The target is a bacterial Clp ATPase C-terminal domain-containing protein.

Target sequence: MELSALTVEDYKRILTQPEHAITKQYAALLKTDNILLQFTDDALTAIAQYAYQANETSENIGARRLHTIMENLLEDISFNAGGDYPLTKVEVDEAYVREHVSKAYKDEDLQRFIL

Starting minibinder sequence: SPEEENRRLVEDMLFHHLRVKVRRMVVDGMEEPDRGRAERRADRELRSLVRRLGGVHLQFVGSEAYTRAIMARLRREGTALYFRLMAEARAAAQ

Co-folded model of the target and the binder:
Amino acid sequence: MELSALTVEDYKRILTQPEHAITKQYAALLKTDNILLQFTDDALTAIAQYAYQANETSENIGARRLHTIMENLLEDISFNAGGDYPLTKVEVDEAYVREHVSKAYKDEDLQRFIL
Amino acid sequence: SPEEENRRLVEDMLFHHLRVKVRRMVVDGMEEPDRGRAERRADRELRSLVRRLGGVHLQFVGSEAYTRAIMARLRREGTALYFRLMAEARAAAQ
């Protein structure tokens, strides 16, 4: 039996279900900057679809790919975070994901997801 | 180990978050090629700082007050580090 690639559903599980899932960790980080980060289900699916393109078979490597995608996706939010602003809700939807991940994916940028 | 891998991922997350904020404030005005070298050195030093201060005790599941204090310290020290290193690189390019 050959190794099977992680599925989109596998990536969605990795994104949200562990106690230290990356979505929870980014939410906690941005909360220190008064940002309540939330993702729609469509956004999570889109993130998982981008991660799926790498055809990874290991959850550890898949989790690392999701972290790289999240770093690129949330760069603008991280840049604008901070200061003494009132608590601000930021919702990441599918359109946001596709816009920001698409901008980051140039031929040379794909190699960063192997780190 | 799963705990070690998670720590590394948290450190990478912290480094990226701080780098985005600090780099934009510091590196304007430098010219290539000295800019590239200085940026790489500053990134290495910031990553080392994050590893020393944050990776063991920055678990965002826990005390929000503690997390805020650690992040404030990392921001101050990271900014100071970047300014110092960029100033050194700029002076050396003279």

All structures here, and all gains and losses in binding, are computed estimates rather than measurements.

The Met13Tyr+Phe60Gln+Glu64Asp+Arg75Glu design is built from the starting binder and is predicted to be the weaker of the two. It has no reliable pose, so any explanation rests on the old contacts. Binder Met13 and Phe60 both lie against target Leu29, while Glu64 and Arg75 form salt bridges with target Lys31 and Asp33. The changes plausibly disturb that nonpolar contact and put an acid opposite Asp33.

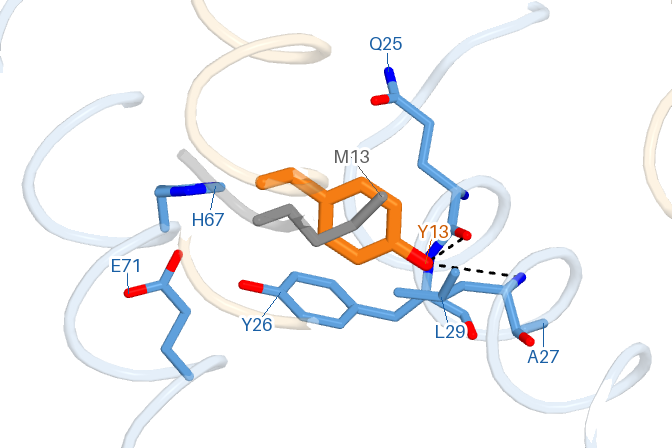
Met13Tyr near target Gln25, Tyr26 and Leu29, with the old side chain gray, the new one orange and target residues blue. Throughout, dashed lines are the polar contacts of just the one model drawn; some don't hold up in repeat predictions, and the text doesn't count them.

Introducing Met13Ser+His17Lys+Val20Gln+Lys21Arg decreases predicted affinity, and the complex cannot be modelled with confidence. All four positions are on binder helix 1. In the incumbent, still the starting binder, His17 hydrogen-bonds to target Asp33 and Ser78, Val20 rests on target Phe79, and Lys21 bonds to the target backbone. Losing nonpolar surface at 13 and 20 may be part of the cost.

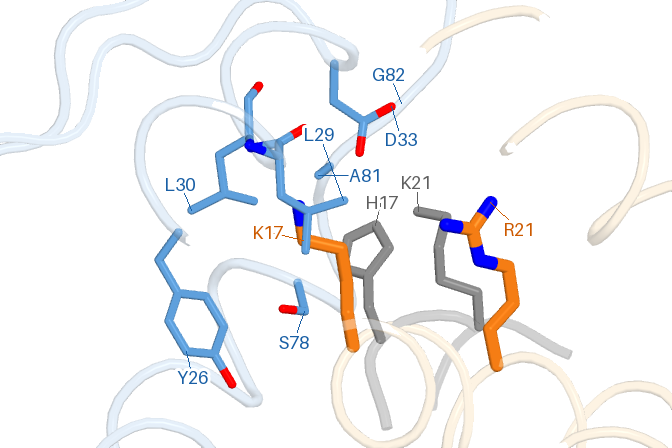
Lys21Arg and His17Lys, overlaid on the earlier pose, near target Asp33, Ser78 and Ala81.

If Arg24Tyr+Arg68Ala is applied, modelled binding goes down, again without a dependable pose. Binder Arg24 lies against target Phe79. Arg68, on helix 4, hydrogen-bonds to target Asn34 and the backbone of Lys31 and Thr32, which an alanine side chain cannot do.

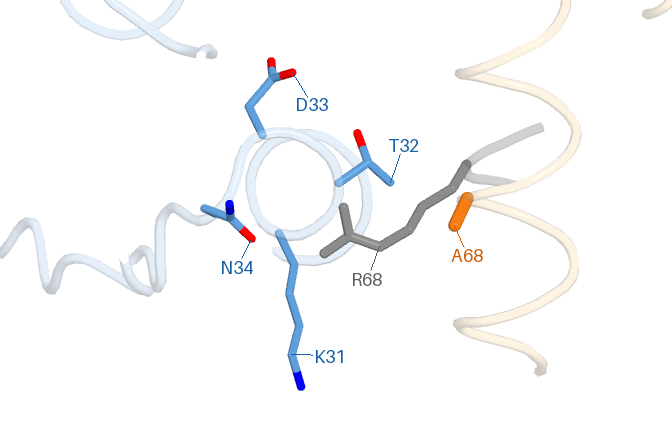
Arg68Ala near target Lys31, Thr32 and Asn34.

The Asn6Ser+Arg24Tyr design is a weaker predicted binder than the incumbent, and its placement is uncertain. Binder Asn6 touches target His20 and hydrogen-bonds to Gln25, which the shorter serine may not reach. Arg24Tyr is shared with the previous design, but neither tests it alone.

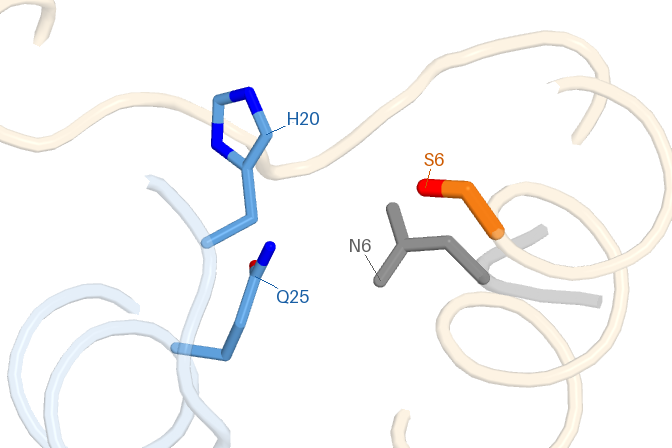
Asn6Ser near target His20 and Gln25.

Introducing His17Trp+Glu64Gln lowers expected affinity and yields no trustworthy pose. Tryptophan may be too bulky for the space binder His17 fills among target Leu29, Asp33 and Ser78. Glutamine at 64 keeps roughly the shape of glutamate but lacks the charge that pairs with target Lys31.

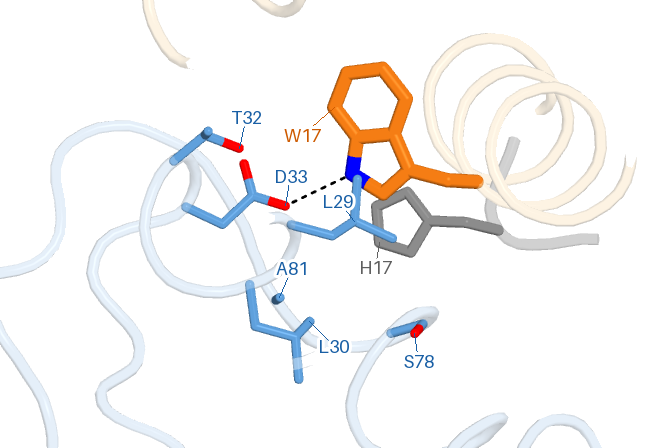
His17Trp near target Leu29, Asp33 and Ser78.

With Leu58His+Gly62Arg, predicted binding goes up sharply, and this design becomes the incumbent. Neither position, both on binder helix 3, had a stable target contact before. Arg62 now forms a salt bridge with target Glu19, and His58 grazes target His20. Binder Val61 also settles against target Gln25 and Arg75 gains a hydrogen bond to Thr32, while Arg68 loses its bond to Asn34. Helix 3 appears to engage more of the target, though the two changes cannot be credited separately.

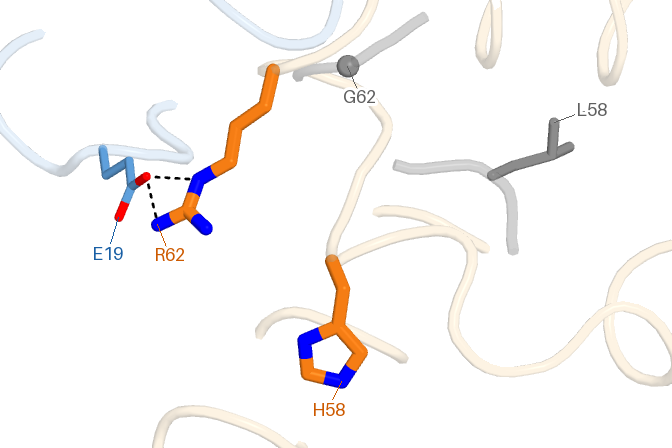
Gly62Arg and Leu58His near target Glu19.

The Leu14Phe+Val20Tyr+Arg68Glu+Met71Ser design is computed to bind far more weakly than the new incumbent, with no credible pose. It puts large rings at binder position 14, beside target Leu29, and at 20, against target Glu75 and Phe79. It also removes Met71 from target Leu29 and Thr32, and replaces Arg68 with an acid that cannot donate a hydrogen bond to the target backbone.

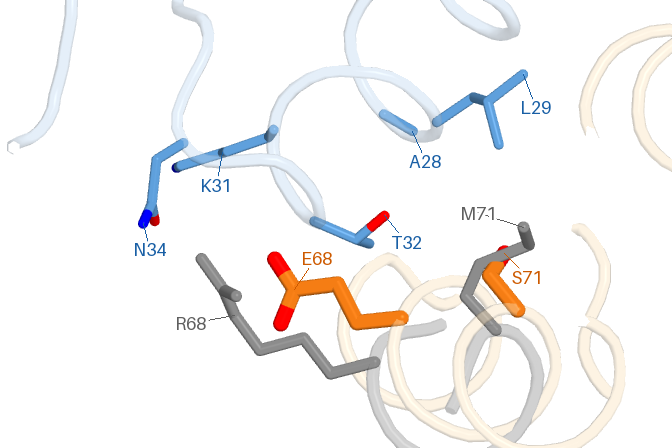
Arg68Glu and Met71Ser, overlaid on the earlier pose, near target Leu29, Lys31 and Thr32.

Introducing Glu64Pro+Arg75His reduces predicted affinity. Neither new residue keeps a steady hold on the target, so the salt bridges to target Lys31 and Asp33 both go. Binder Arg68 also lets go of target Lys31 and Thr32, suggesting that helix 4 loosens more broadly. A new salt bridge from binder Glu5 to target Arg64 does not appear to compensate.

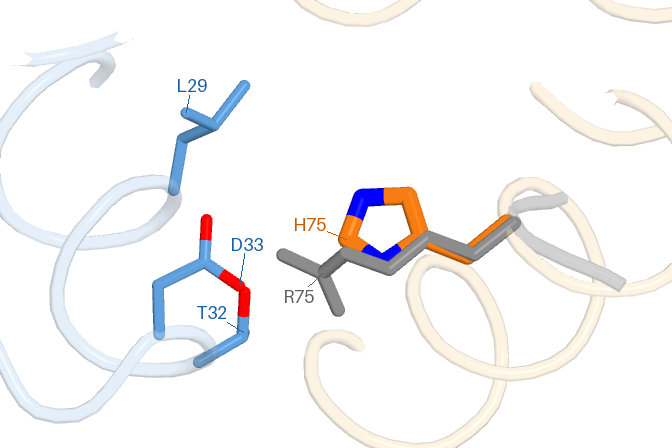
Arg75His near target Thr32 and Asp33.

If Leu9Lys+Arg23Tyr is applied, computed binding falls steeply. Binder Leu9 sits against target His67, whereas lysine only brushes it and Ala63. Arg23 had a marginal contact with target Glu75, and tyrosine has no steady one. A charge at a nonpolar position may be costly, but these small contact losses do not fully explain so large a drop.

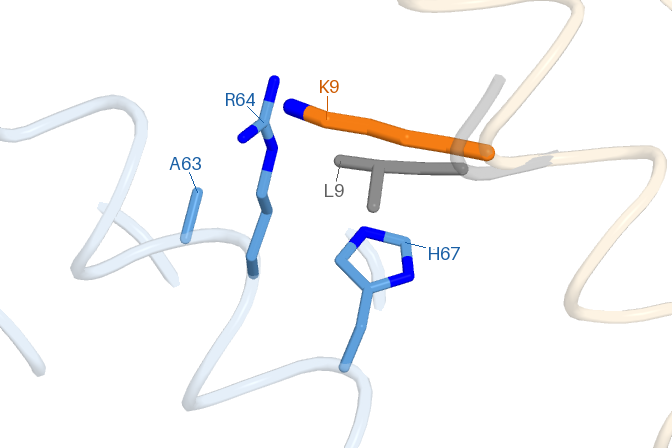
Leu9Lys near target Ala63, Arg64 and His67.

The His16Val+Val20Ala+Phe60Leu+Arg75Lys design is the stronger predicted binder and replaces the incumbent. Val16 keeps the contact with target Glu71 and adds Glu75. Ala20 stays on target Phe79, trading Glu75 for Ser78. Leu60 adds target Gln25 to Ala28 and Leu29, and Lys75 retains the salt bridge to Asp33. Binder Leu9 now reaches target Ile22, although Asp12 comes close to the like-charged target Glu71. The smaller side chains may together let the helices seat more closely.

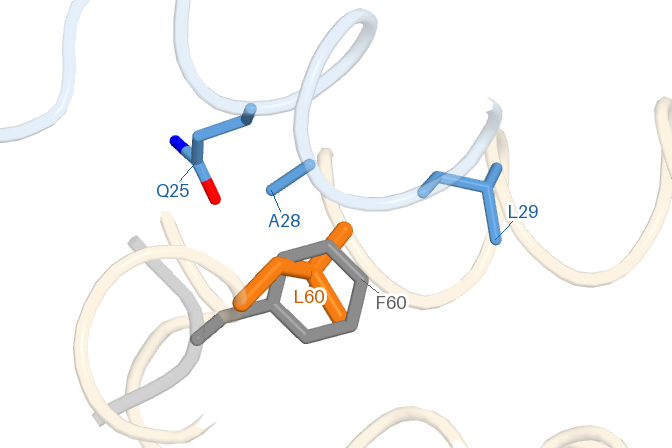
Phe60Leu near target Gln25, Ala28 and Leu29.

Introducing Lys21His+Glu64Trp greatly decreases modelled affinity. Binder Lys21 pairs with target Asp33 and hydrogen-bonds to the backbone of Ser78 and Ala81. Histidine, shorter and mostly uncharged, keeps none of this. Trp64 lies on target Lys31 and Thr32 but forms no salt bridge, and binder Asn6, Leu9 and Thr67 lose contacts too. The added bulk seems a poor substitute for two charge pairs.

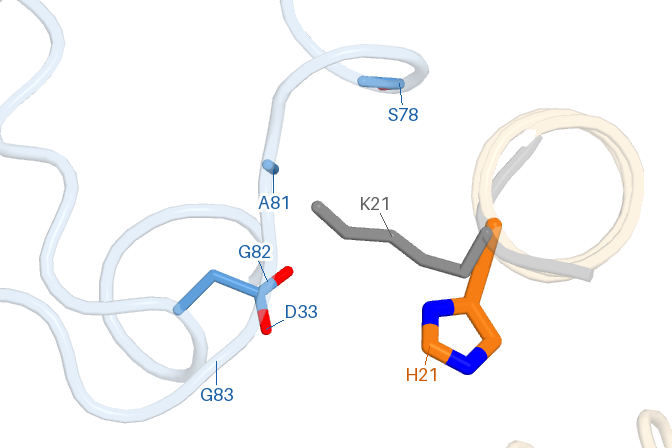
Lys21His near target Asp33, Ser78 and Ala81.

With Asn6Leu+Val10Ile+Ala20Pro+Leu60Ile, binding is expected to go down markedly, and no reliable pose emerges. Leucine at 6 cannot hydrogen-bond to target Gln25, and the changes at 10 and 60 reshape other side chains beside that residue. Proline at 20 lacks a backbone amide hydrogen and may bend helix 1 where it meets target Ser78 and Phe79.

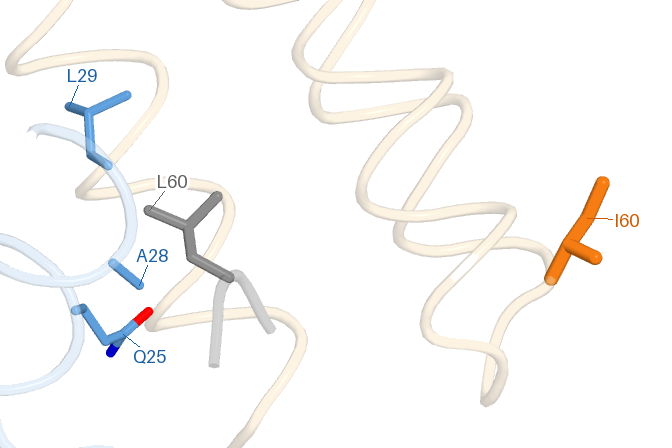
Leu60Ile, overlaid on the earlier pose, near target Gln25, Ala28 and Leu29.

The Leu53Ser+Lys75His design is predicted to bind more strongly and becomes the incumbent. The contacts do not explain the gain. Position 53, on binder helix 2, has no stable target contact before or after, and His75 gives up the salt bridge to target Asp33. That bridge thus appears dispensable here, perhaps because binder Lys21 already pairs with Asp33. It also points to the proline as the likelier liability in Glu64Pro+Arg75His.

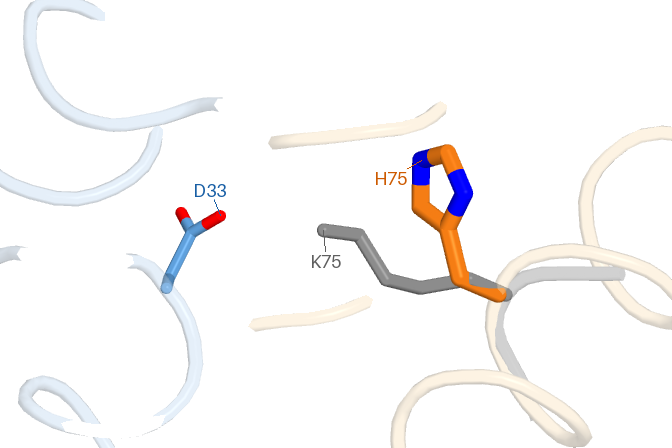
Lys75His near target Asp33.

Introducing Val16His+His17Lys+Ala20Val+Leu60Phe severely weakens predicted binding and leaves the pose unresolved. Three of the changes restore larger starting residues, including at 16, where valine fits against target Glu71, Leu74 and Glu75. The fourth removes binder His17 from its place against target Leu29, Asp33 and Ser78. Crowding and the loss of that ring could both contribute.

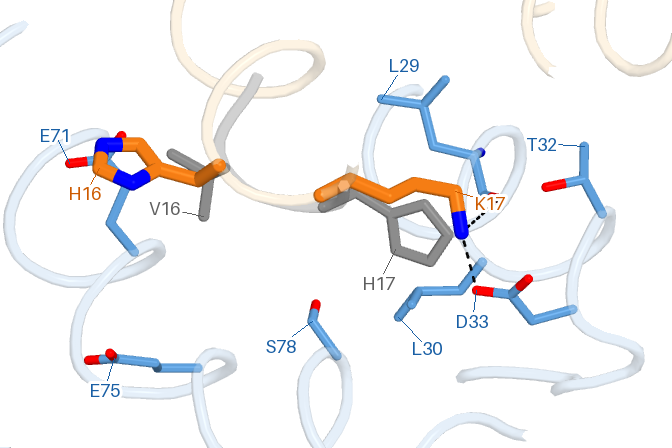
His17Lys and Val16His near target Leu29, Asp33, Glu71, Glu75 and Ser78.

If Arg19Lys+Glu64Ala is applied, computed binding goes down. Lys19 keeps the positive charge but not the salt bridge that arginine makes with target Glu75, possibly for lack of reach. Ala64 loses the pairing with target Lys31, and binder Arg68 loses its bond to that residue's backbone, as it did alongside Pro64. Glu64 may therefore help hold Arg68 in position.

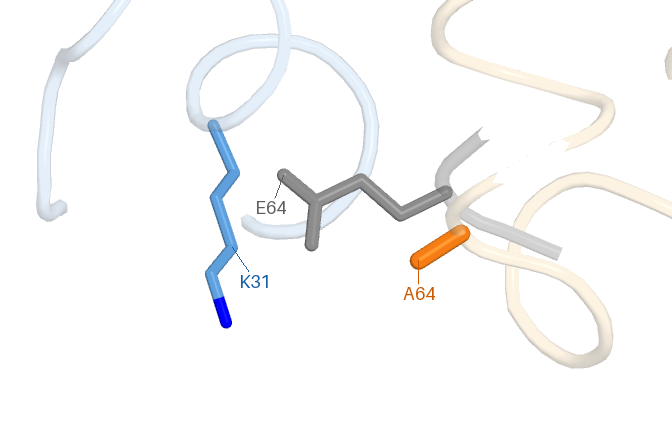
Glu64Ala near target Lys31.

The Leu9Phe+Ala20Pro design is a far weaker predicted binder than the incumbent. Phe9 touches more of the target than leucine, adding Gln25, Tyr26 and His67 to Ile22. Further along helix 1, however, Pro20 loses target Ser78, Val16 leaves Leu74 and Arg24 comes off Phe79. This fits a helix distorted by proline, although the larger ring at 9 could also displace it.

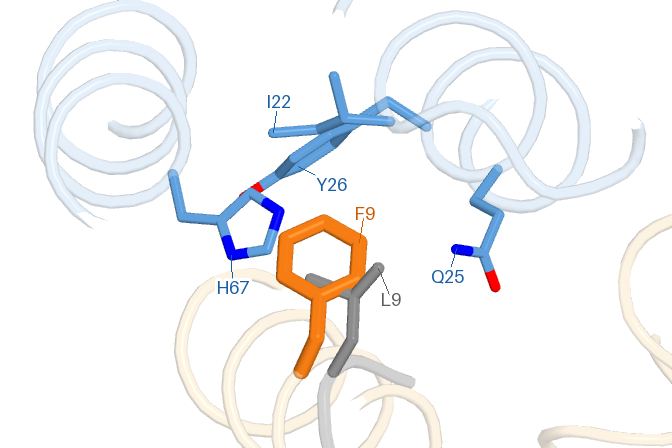
Leu9Phe near target Ile22, Gln25, Tyr26 and His67.

Introducing Asn6Phe+Arg24Gln+Leu60Met+Glu64Pro causes a large drop in expected affinity. Phe6 rests on target His20 and Gln25 but makes no hydrogen bond. Gln24 stays on target Phe79, bonding to its backbone instead of Ala81's. Met60 only skims target Ala28 and Leu29, Pro64 loses Lys31, and binder Arg68 sheds both backbone bonds. The loosening along helices 3 and 4 is a plausible cause.

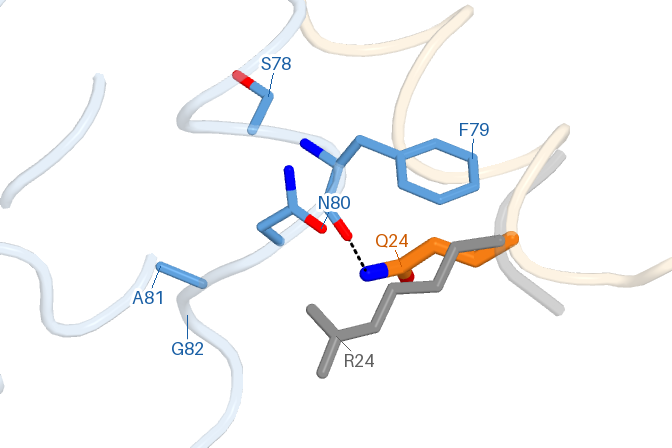
Arg24Gln near target Phe79 and Ala81.

With Met13Ser+Leu60Ser, modelled binding goes down substantially. Binder Met13 and Leu60 both cover target Gln25 and Leu29. Ser13 keeps only target Tyr26, Ser60 makes just glancing contacts, and binder Leu14 slips off Leu29 as well. New hydrogen bonds from binder His17 and Arg24 apparently cannot make up for uncovering this nonpolar patch.

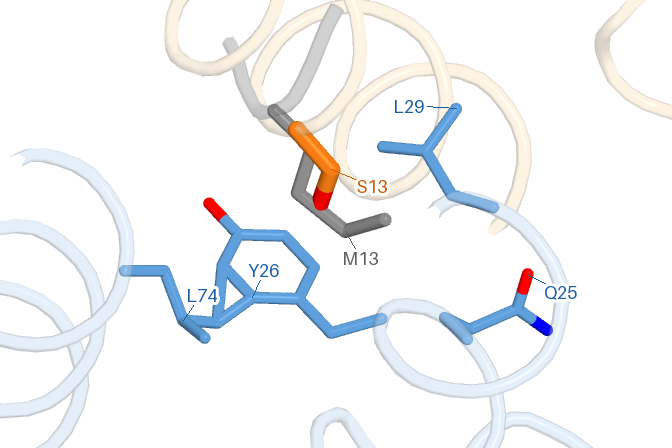
Met13Ser near target Gln25, Tyr26 and Leu29.

The best design overall carries His16Val+Val20Ala+Leu53Ser+Leu58His+Phe60Leu+Gly62Arg+Arg75His. It is predicted to bind far better than the starting binder, with a confidently modelled interface.

Final sequence: SPEEENRRLVEDMLFVHLRAKVRRMVVDGMEEPDRGRAERRADRELRSLVRRSGGVHHQLVRSEAYTRAIMARLHREGTALYFRLMAEARAAAQ

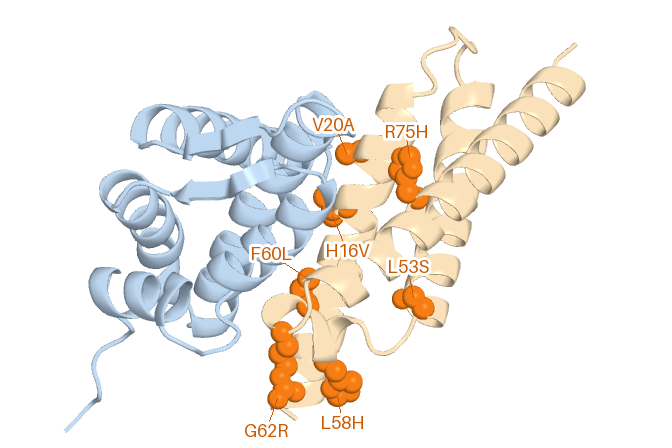
The final complex, with the target pale blue, the binder pale orange and side chains that differ from the start as orange spheres.

The predictions favor a binder that covers target Leu29 and nearby Gln25, Tyr26 and Ala28 with medium-sized nonpolar side chains, chiefly Met13 and Leu60, supported by Leu14, Val61 and Met71. Along helix 1 they favor Leu9 against target Ile22, a compact Val16 against Leu74, and a small Ala20 against Ser78 and Phe79.

Around this core, the preferred polar residues are binder Asn6 for target Gln25, His17 for Ser78, Arg19 for Glu75, Lys21 for Asp33 and Glu64 for Lys31, with Arg24 and Arg68 donating hydrogen bonds to the target backbone. His58 and Arg62 together bring a large predicted gain, although the bridge to target Glu19 is not among the final design's contacts. Position 75 does not seem to need a salt bridge.

The models argue against proline at binder positions 20 and 64, serine at 13 and 60, bulky replacements at 17 and 20, and giving up the charges at 21 and 64. Because every design combines several changes, these single-position preferences remain inferences.